# Interface mutations in a minibinder against an Xcc1710-like domain

The target is an Xcc1710-like domain-containing protein from Rhodospirillales, and the sequence used here may represent a single domain of it. Its binding site combines an exposed strand edge with neighbouring helices and loops, where hydrophobic patches lie among charged side chains.

Target sequence: MPPLRELDQAERRIERYGAGGFRISGMSHEGGVLVTSGRVAPWSVAALDALDAAAMAPLIARRDDYEFVLIGCGAQFGLLPKAAKQALRDAGIRFDVMDTGAACRTYNVLVAEGRRVAAALLPVP

Starting minibinder, 79 residues: MKELDEMKAFIIKQTLEKLLEKYYNSPDNQYYVIYDELEDRFHIIREGKRAFLDIPPDEDVTKKELKKMLKKVIKEMKQ

The two are predicted to dock like this:
Amino acid sequence: MPPLRELDQAERRIERYGAGGFRISGMSHEGGVLVTSGRVAPWSVAALDALDAAAMAPLIARRDDYEFVLIGCGAQFGLLPKAAKQALRDAGIRFDVMDTGAACRTYNVLVAEGRRVAAALLPVP
Amino acid sequence: MKELDEMKAFIIKQTLEKLLEKYYNSPDNQYYVIYDELEDRFHIIREGKRAFLDIPPDEDVTKKELKKMLKKVIKEMKQ
């Protein structure tokens, strides 16, 4: 069995997005997702304007798993609500906000370079 | 210092991405831009290296000025 580090990196590529979901490491996911080292979890937020501090709690709980998080905010770039932004800043978490497609592509590149990155992705049609 | 406005940062990021694509990126050499919302600064990233690009607060920065700043950062990254 190969080391968990190598397996985790190989299993965390985002292969497809759209139709309200994602395909990641050979598996389909409906709705929003949180992608961290070795895990894909549901992110149960319907839209960008519904993001709040509570929505950020799962990212904050796992902050030791990544050095940076990419926020995929939907079909087009939009601003994070102040409460969500402040929650991440208060926790000392580095993040960038971009449309979901950009986040998926950037995530794949950074993971392929061996960087510890997480993605919090809102779905797109 | 004052935070960069989020919309202004997004526009600058897009401009930097376009400049990278036009003048620096190639199949064998890819640069990426991340805007760090925690520290309010841009990261220019190439395999194995990261450098910072800082926008002066309270100033409107032109594309020409961004191009000069980017050139300097990339020169430093090449060692």
């Amino acid at each position: 069995m190969p080391p968990l580090r190598e397996l985790d990196q190989a299993e965390r590529r985002i292969e497809r997005y759209g139709a309200g979901g994602f395909r990641i490491s050979g598996m389909s996911h409906e709705g929003g997702v949180l992608v961290t080292s070795g895990r894909v979890a549901p992110w149960s937020v319907a839209a960008l304007d519904a993001l709040d501090a509570a929505a950020m709690a799962p990212l904050i709980a796992r902050r030791d798993d990544y050095e940076f998080v990419l926020i995929g905010c939907g079909a087009q770039f939009g601003l994070l609500p102040k409460a969500a932004k402040q929650a991440l800043r208060d926790a000392g978490i580095r993040f960038d906000v971009m449309d979901t497609g950009a986040a998926c592509r950037t995530y794949n590149v950074l993971v392929a370079e061996g960087r510890r990155v997480a993605a919090a992705l809102l779905p797109v049609p | 210092m004052k935070e960069l406005d989020e919309m202004k940062a997004f526009i600058i990021k897009q401009t930097l991405e376009k400049l990278l694509e036009k003048y620096y990126n190639s199949p064998d050499n890819q640069y990426y831009v991340i805007y760090d919302e925690l520290e309010d600064r841009f990261h220019i990233i190439r395999e194995g290296k990261r450098a910072f690009l800082d926008i002066p607060p309270d100033e409107d920065v032109t594309k020409k000025e961004l191009k000069k700043m980017l050139k300097k950062v990339i020169k430093e990254m090449k060692q």

In the starting complex, the binder's first strand and the following loop hydrogen-bond to target F95 and D96 and rest against F68 and R94. Its first helix lies over target F77, L79 and K85. All structures and binding outcomes described here come from computation, and none has been measured. Each mutant is built on the running best, initially the starting design, and is compared with it.

## 1. E37H

Binder E37, in the loop after the first strand, forms a salt bridge with target K85 but sits near the similarly charged D96. With E37H, the complex is predicted to form more readily, and the mutant becomes the running best. H37 keeps the backbone hydrogen bonds to target R89 and F95 and now packs against D96. Relief of charge repulsion probably outweighs the lost salt bridge.

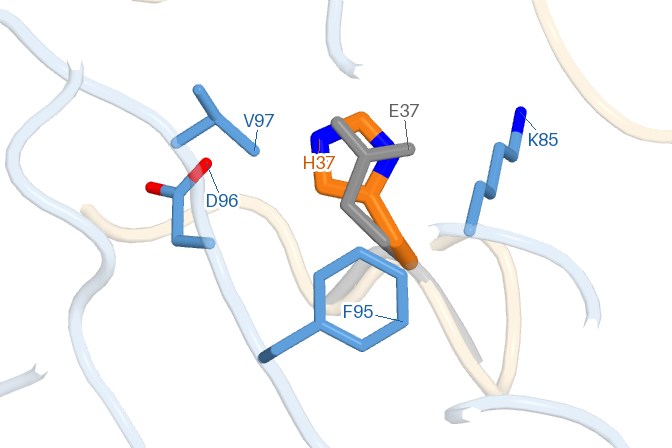
E37H beside target K85, F95, D96 and V97, with the old side chain gray, the new one orange and target residues blue. Only one of the repeated predictions is pictured each time, with dashes for its possible hydrogen bonds; the discussion ignores those that don't recur across predictions.

## 2. I34M and R50E

Binder I34, in the first strand, contacts target F68 and D96, while R50, in the third, lies near the positive target R115. The two mutations leave predicted affinity about the same and are not kept. M34 contacts target F68 and L110, and E50 pairs with R115. Binder E39 meanwhile loses its salt bridge to target R94, which may offset the gain.

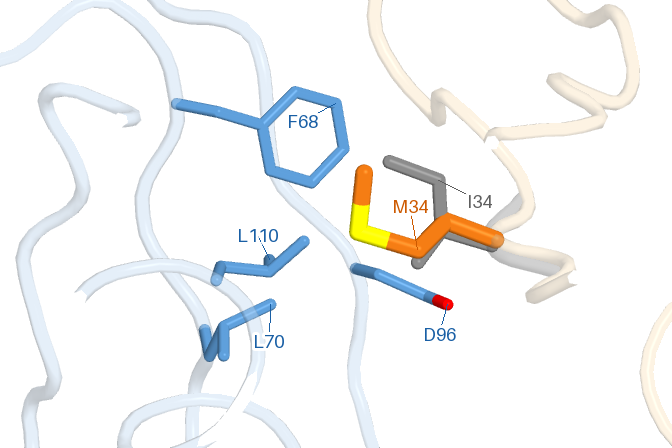
I34M with target F68, L70, D96 and L110.

## 3. Y35F

Binder Y35, in the first strand, hydrogen-bonds to target D96 through its backbone. No effect on affinity is expected from Y35F, so tyrosine stays. F35 makes the same bond, suggesting that the hydroxyl group contributes little.

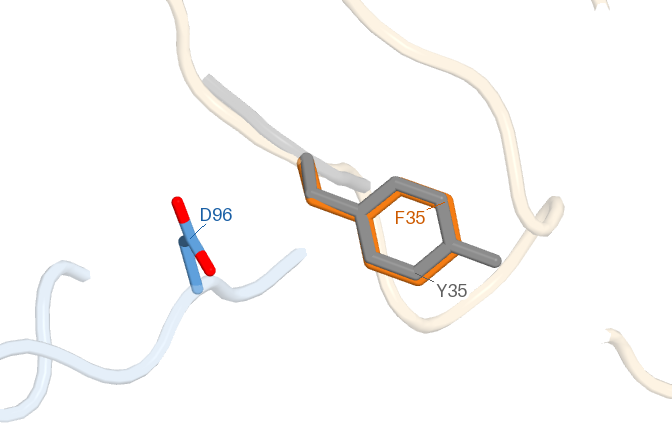
Y35F next to target D96.

## 4. Y32W

Earlier in that strand, binder Y32 rests on V109 in a target helix. In the model, Y32W is a neutral change, and it is set aside. The larger ring still contacts V109 and finds no additional partner.

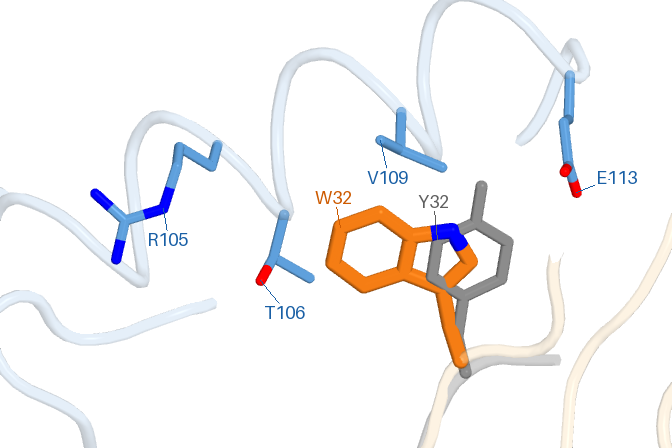
Y32W among target R105, T106, V109 and E113.

## 5. I34M

This mutant replaces only binder I34, which lies against target F68 and D96. Taken alone, I34M is predicted to bind about as tightly as the running best and is not adopted. Methionine again trades D96 for L110, apparently an even exchange. Comparison with mutant 2 implies that R50E also has little net effect.

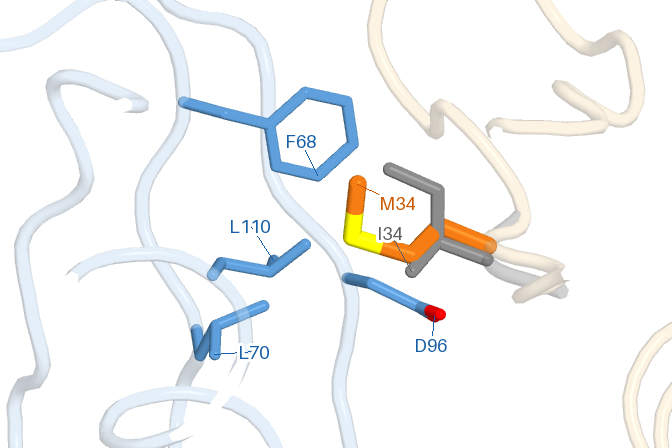
I34M alone, near target F68, L70, D96 and L110.

## 6. E3Y

Binder E3, in the N-terminal loop, has no persistent target contact in the running best. With E3Y, the binder is expected to hold the target much as before, so glutamate remains. The tyrosine only grazes target R89, probably too lightly to matter.

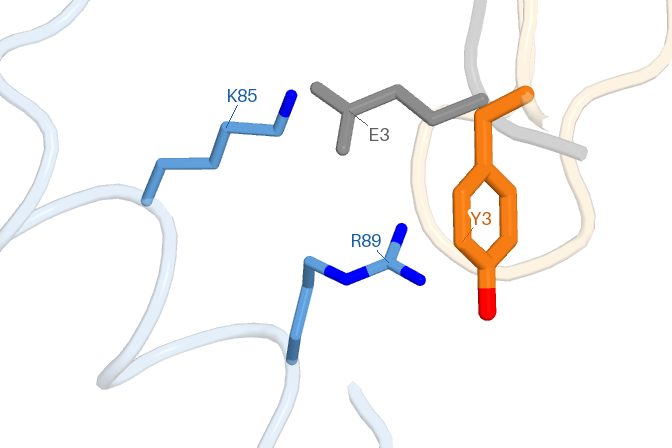
E3Y near target K85 and R89.

## 7. E6D and Y35F

Binder E6, in the first helix, touches target L79 and forms a salt bridge with K85, while Y35 bonds through its backbone to target D96. If the binder takes both mutations, the modelled complex forms more readily, and both are carried forward.

D6 retains the K85 interaction but leaves L79, and F35 preserves the backbone bond. Since Y35F alone is neutral on the same background, E6D is the likely contributor. A shorter acid may hold the lysine while giving up less flexibility.

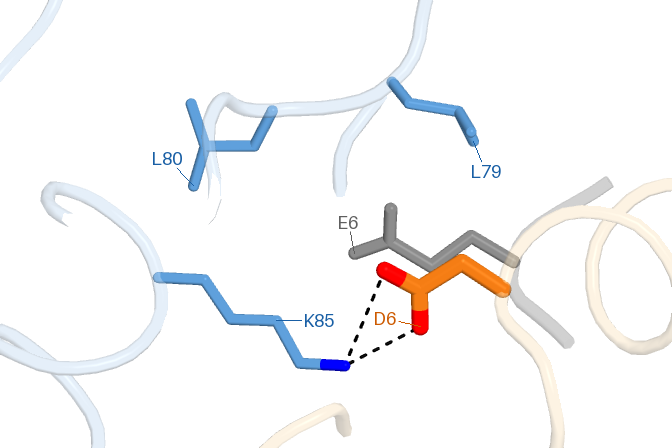
E6D with target L79, L80 and K85.

## 8. E3L and F35W

In the new running best, binder E3 forms salt bridges with target K85 and R89, and F35 bonds to target D96. Together, E3L and F35W compromise predicted affinity and are discarded. W35 keeps the backbone bond, whereas L3 makes no lasting contact. The lost charge pairs are a plausible cause, although a cost from the bulky tryptophan cannot be excluded.

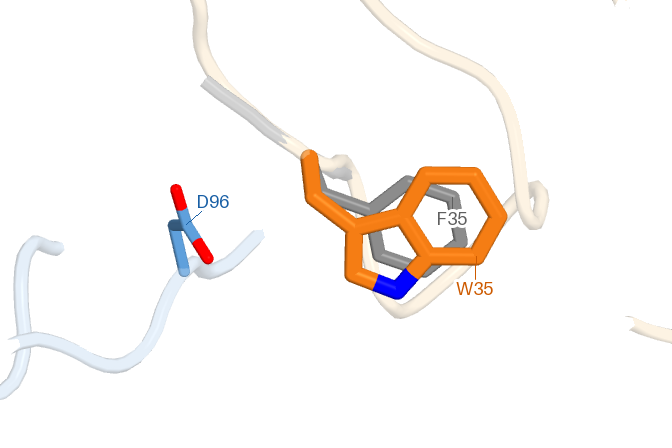
F35W beside target D96.

## 9. F35K and E47R

Binder F35 and the loop residue E47 make backbone hydrogen bonds to target D96 and E113, respectively. The expected effect of F35K with E47R on affinity is negligible, and neither is retained. K35 preserves its bond, R47 only brushes E113, and binder D40 loses its salt bridge to target R89. The lost interactions appear dispensable here.

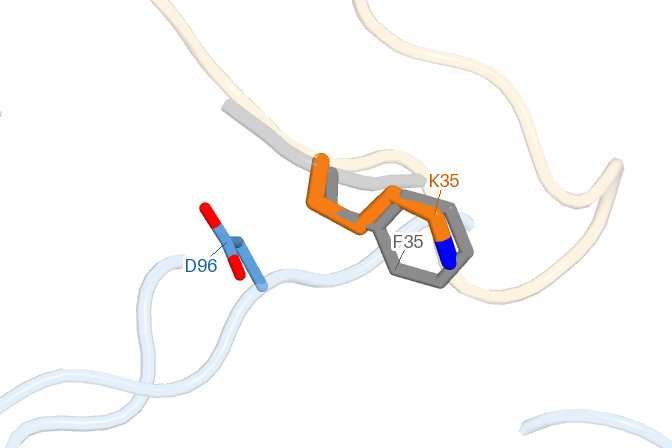
F35K beside target D96.

## 10. K13L

From the first helix, binder K13 forms a salt bridge with target D96 and a hydrogen bond to the backbone of V97. K13L is a predicted setback, so lysine stays. Leucine makes neither interaction and scarcely reaches D96. A hydrophobic side chain probably suits this polar strand edge poorly.

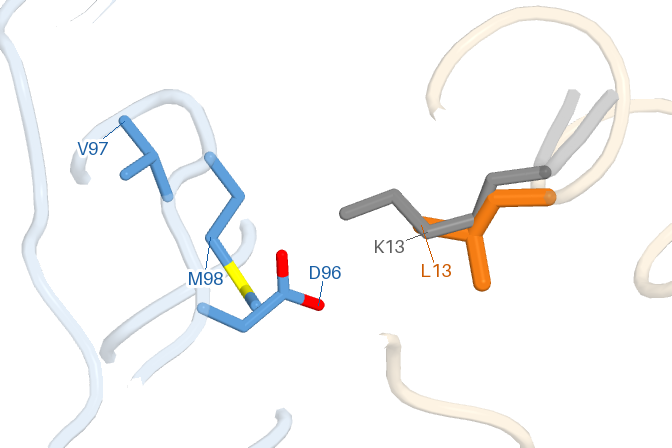
K13L facing target D96, V97 and M98.

## 11. E3Y

E3Y returns on a background in which binder E3 pairs with target K85 and R89. On its own, this variant is computed to bind about as tightly as the running best and is not kept. Y3 lies against R89 and hydrogen-bonds to it. These contacts, which leucine does not supply, may compensate for the lost salt bridges.

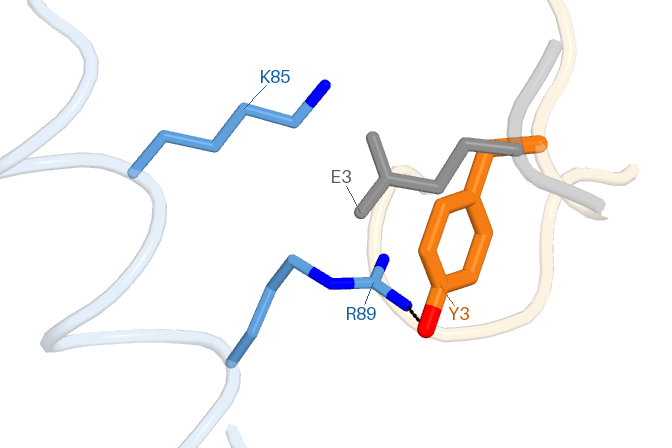
E3Y with target K85 and R89.

## 12. I34W and L38R

Binder I34 contacts target F68 and D96, while the loop residue L38 nestles against target R89, G92, I93 and R94. Carrying I34W and L38R, the binder is predicted to bind more loosely, and both are dropped.

R38 gains a hydrogen bond to the backbone of target G92 but brings positive charge close to R94. W34 also reaches R94, and binder D36 loses contact with target F68. Repulsion and crowding may both contribute, despite a new salt bridge between binder R50 and target E67.

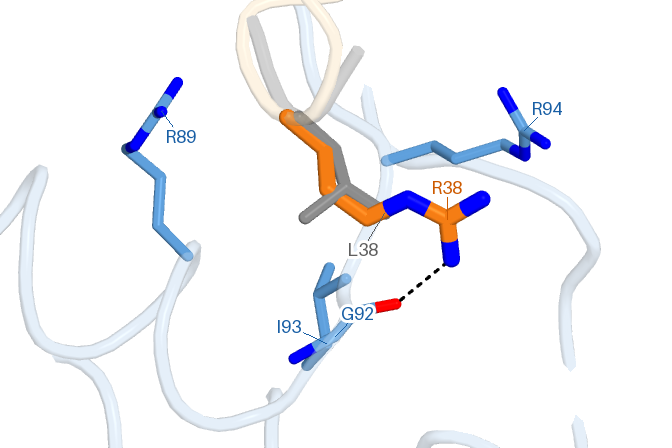
L38R against target R89, G92, I93 and R94.

## 13. F10H and H43E

Binder F10, in the first helix, lies on target F77, and H43, in the second strand, makes marginal contact with target F68. With F10H and H43E, the complex is expected to form more readily, and this mutant becomes the running best.

H10 stays on F77, while E43 forms salt bridges with target R94 and R115 as binder E39 releases R94. Binder G48 gains a backbone hydrogen bond to target E113, and binder R50 pairs with target E67. An acid shared by two arginines is an attractive explanation, but neither mutation is tested separately.

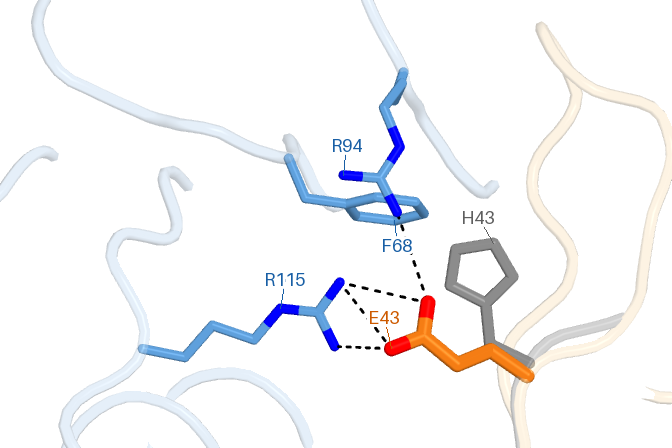
H43E with target F68, R94 and R115.

## 14. H10M and I34Y

Binder H10 and I34 rest on target F77 and F68, respectively. The H10M and I34Y mutations severely compromise predicted affinity and are rejected. M10 still touches F77. Y34 contacts target F68, L70, F95 and D96 and hydrogen-bonds to the F95 backbone, but binder E43 loses its bridge to target R115 and binder D36 leaves F68. The larger ring may displace its neighbours, though H10M could also be responsible.

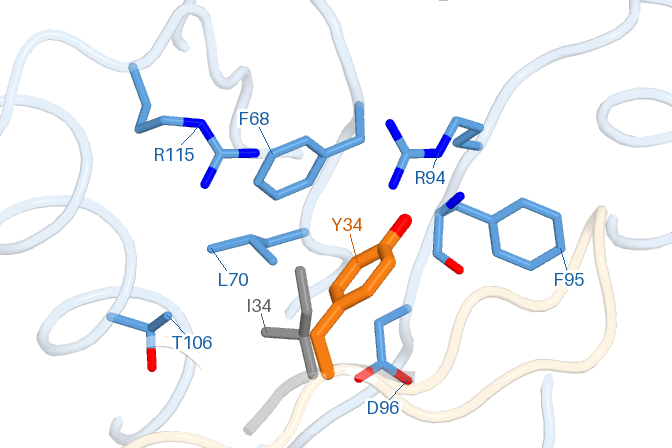
I34Y among target F68, L70, R94, F95, D96, T106 and R115.

## 15. E3Y and Y32H

Binder E3 pairs with target K85 and R89, and binder Y32 contacts target V109. The computed effect of E3Y with Y32H on affinity is beneficial, and both enter the running best.

Y3 leans on R89 and H32 remains on V109, while binder L38 and D40 lose their polar interactions with R89. These contacts do not explain the gain. The earlier neutrality of E3Y points toward Y32H or the combination, although the background has since changed.

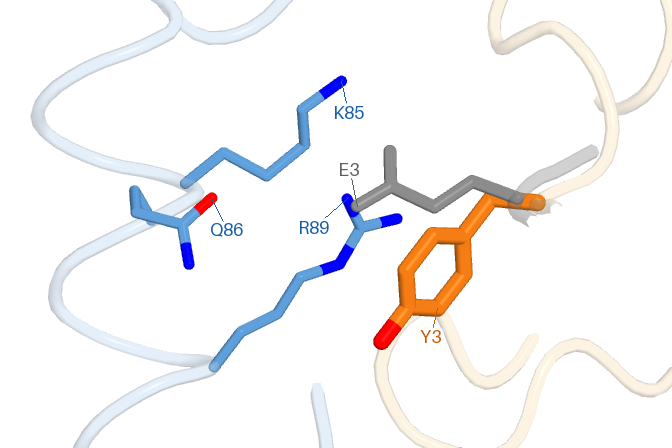
E3Y near target K85, Q86 and R89.

## 16. H10M and F35L

Binder H10 contacts target F77, and F35 supplies the backbone bond to target D96. H10M with F35L amounts to a large predicted setback, and neither is kept. Both contacts survive and others appear, but binder D6, M7 and H32 lose their packing against target K85, L79 and V109, respectively. H10M is shared with mutant 14, which suggests, without isolating the effect, that F77 prefers an aromatic partner.

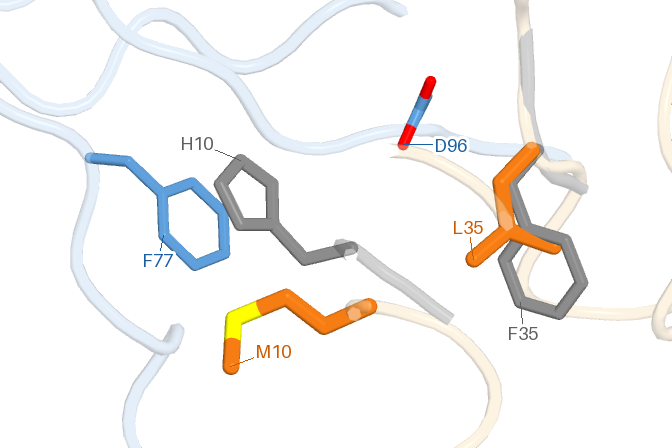
F35L and H10M with target F77 and D96.

## 17. M7R and R50P

Binder M7, in the first helix, touches target L79. Binder R50 pairs with target E67 but lies close to the positive R94 and R115. The M7R and R50P variant is modelled to bind about as tightly as the running best, which stands. R7 keeps the L79 contact, presumably through its aliphatic stem, while P50 hardly meets R115. Losing attraction and repulsion together may leave the balance unchanged.

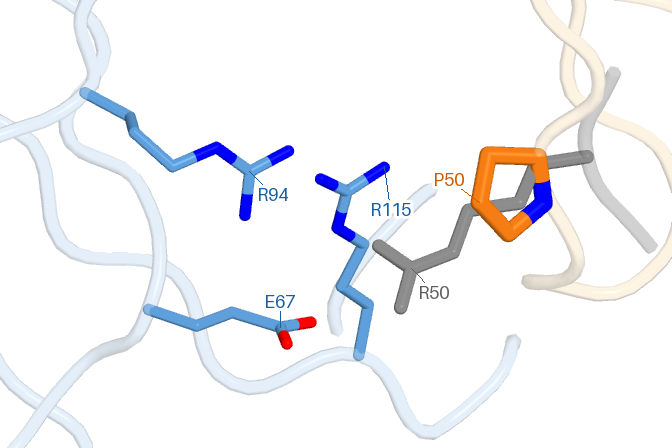
R50P near target E67, R94 and R115.

## 18. K13N

Binder K13 still engages target D96 and the V97 backbone. With K13N, predicted binding is much like that of the running best, and lysine is retained. N13 only skims D96, so the lysine's bonds are not essential on this background. The penalty for K13L may therefore reflect leucine's hydrophobicity, or the different interface of that earlier design.

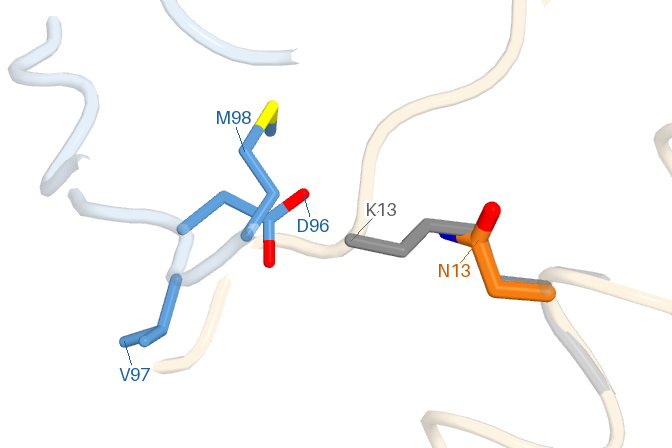
K13N facing target D96, V97 and M98.

## 19. L38R and R50F

Binder L38 sits against target R89, G92, I93 and R94, while binder R50 pairs with target E67 and rests on R115. If the binder undergoes L38R and R50F, the complex is predicted to form less readily, so neither is adopted. F50 has no stable target contact, and R38 again bonds to the G92 backbone while approaching R94. Repulsion there would fit both L38R mutants, although each carries a second mutation.

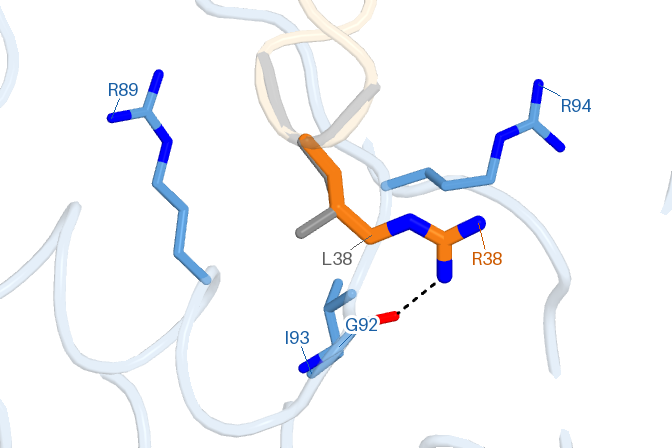
L38R with target R89, G92, I93 and R94.

## The final design and what the target favors

The best design overall is mutant 15, which carries E3Y, E6D, F10H, Y32H, Y35F, E37H and H43E. It is predicted to bind far better than the starting design, and its interface is modelled with confidence.

Final sequence: MKYLDDMKAHIIKQTLEKLLEKYYNSPDNQYHVIFDHLEDRFEIIREGKRAFLDIPPDEDVTKKELKKMLKKVIKEMKQ

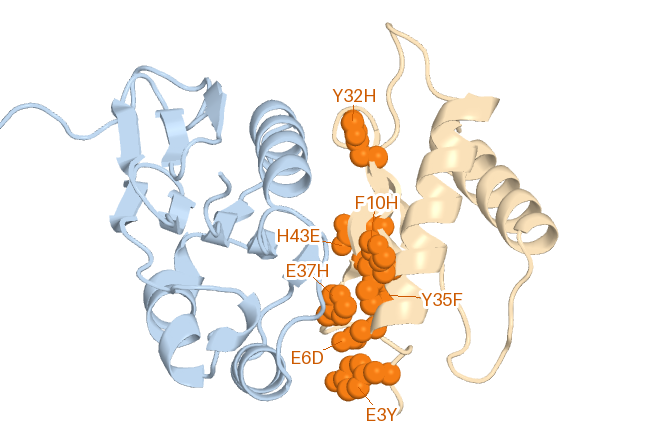
The final complex, with the target pale blue, the binder pale orange and side chains that differ from the start as orange spheres.

The predictions favor a binder anchored by backbone hydrogen bonds from positions 35 and 37 to target D96, F95 and R89. Position 35 accommodates tyrosine, phenylalanine and apparently lysine, whereas position 37 does better with histidine than with glutamate beside target D96. Around this anchor, medium-sized hydrophobic residues are favored: isoleucine or methionine at binder position 34 against target F68, and leucine at 38 against the target loop from G92 to R94.

The favored acids face the target's basic residues, with binder D6 meeting K85, D36 meeting R94, and E43 shared by R94 and R115. Rings cover the flanking hydrophobic patches, with histidines at binder positions 10 and 32 over target F77 and V109, although each arrives alongside another mutation. Binder position 13 is best kept polar, and position 3 accepts glutamate or tyrosine near target R89.

The predictions argue against leucine at binder position 13 and, on the evidence of paired mutations only, against methionine at 10, large aromatic residues at 34 and arginine at 38. They give little reason to add a contact when a neighbouring interaction is lost in exchange.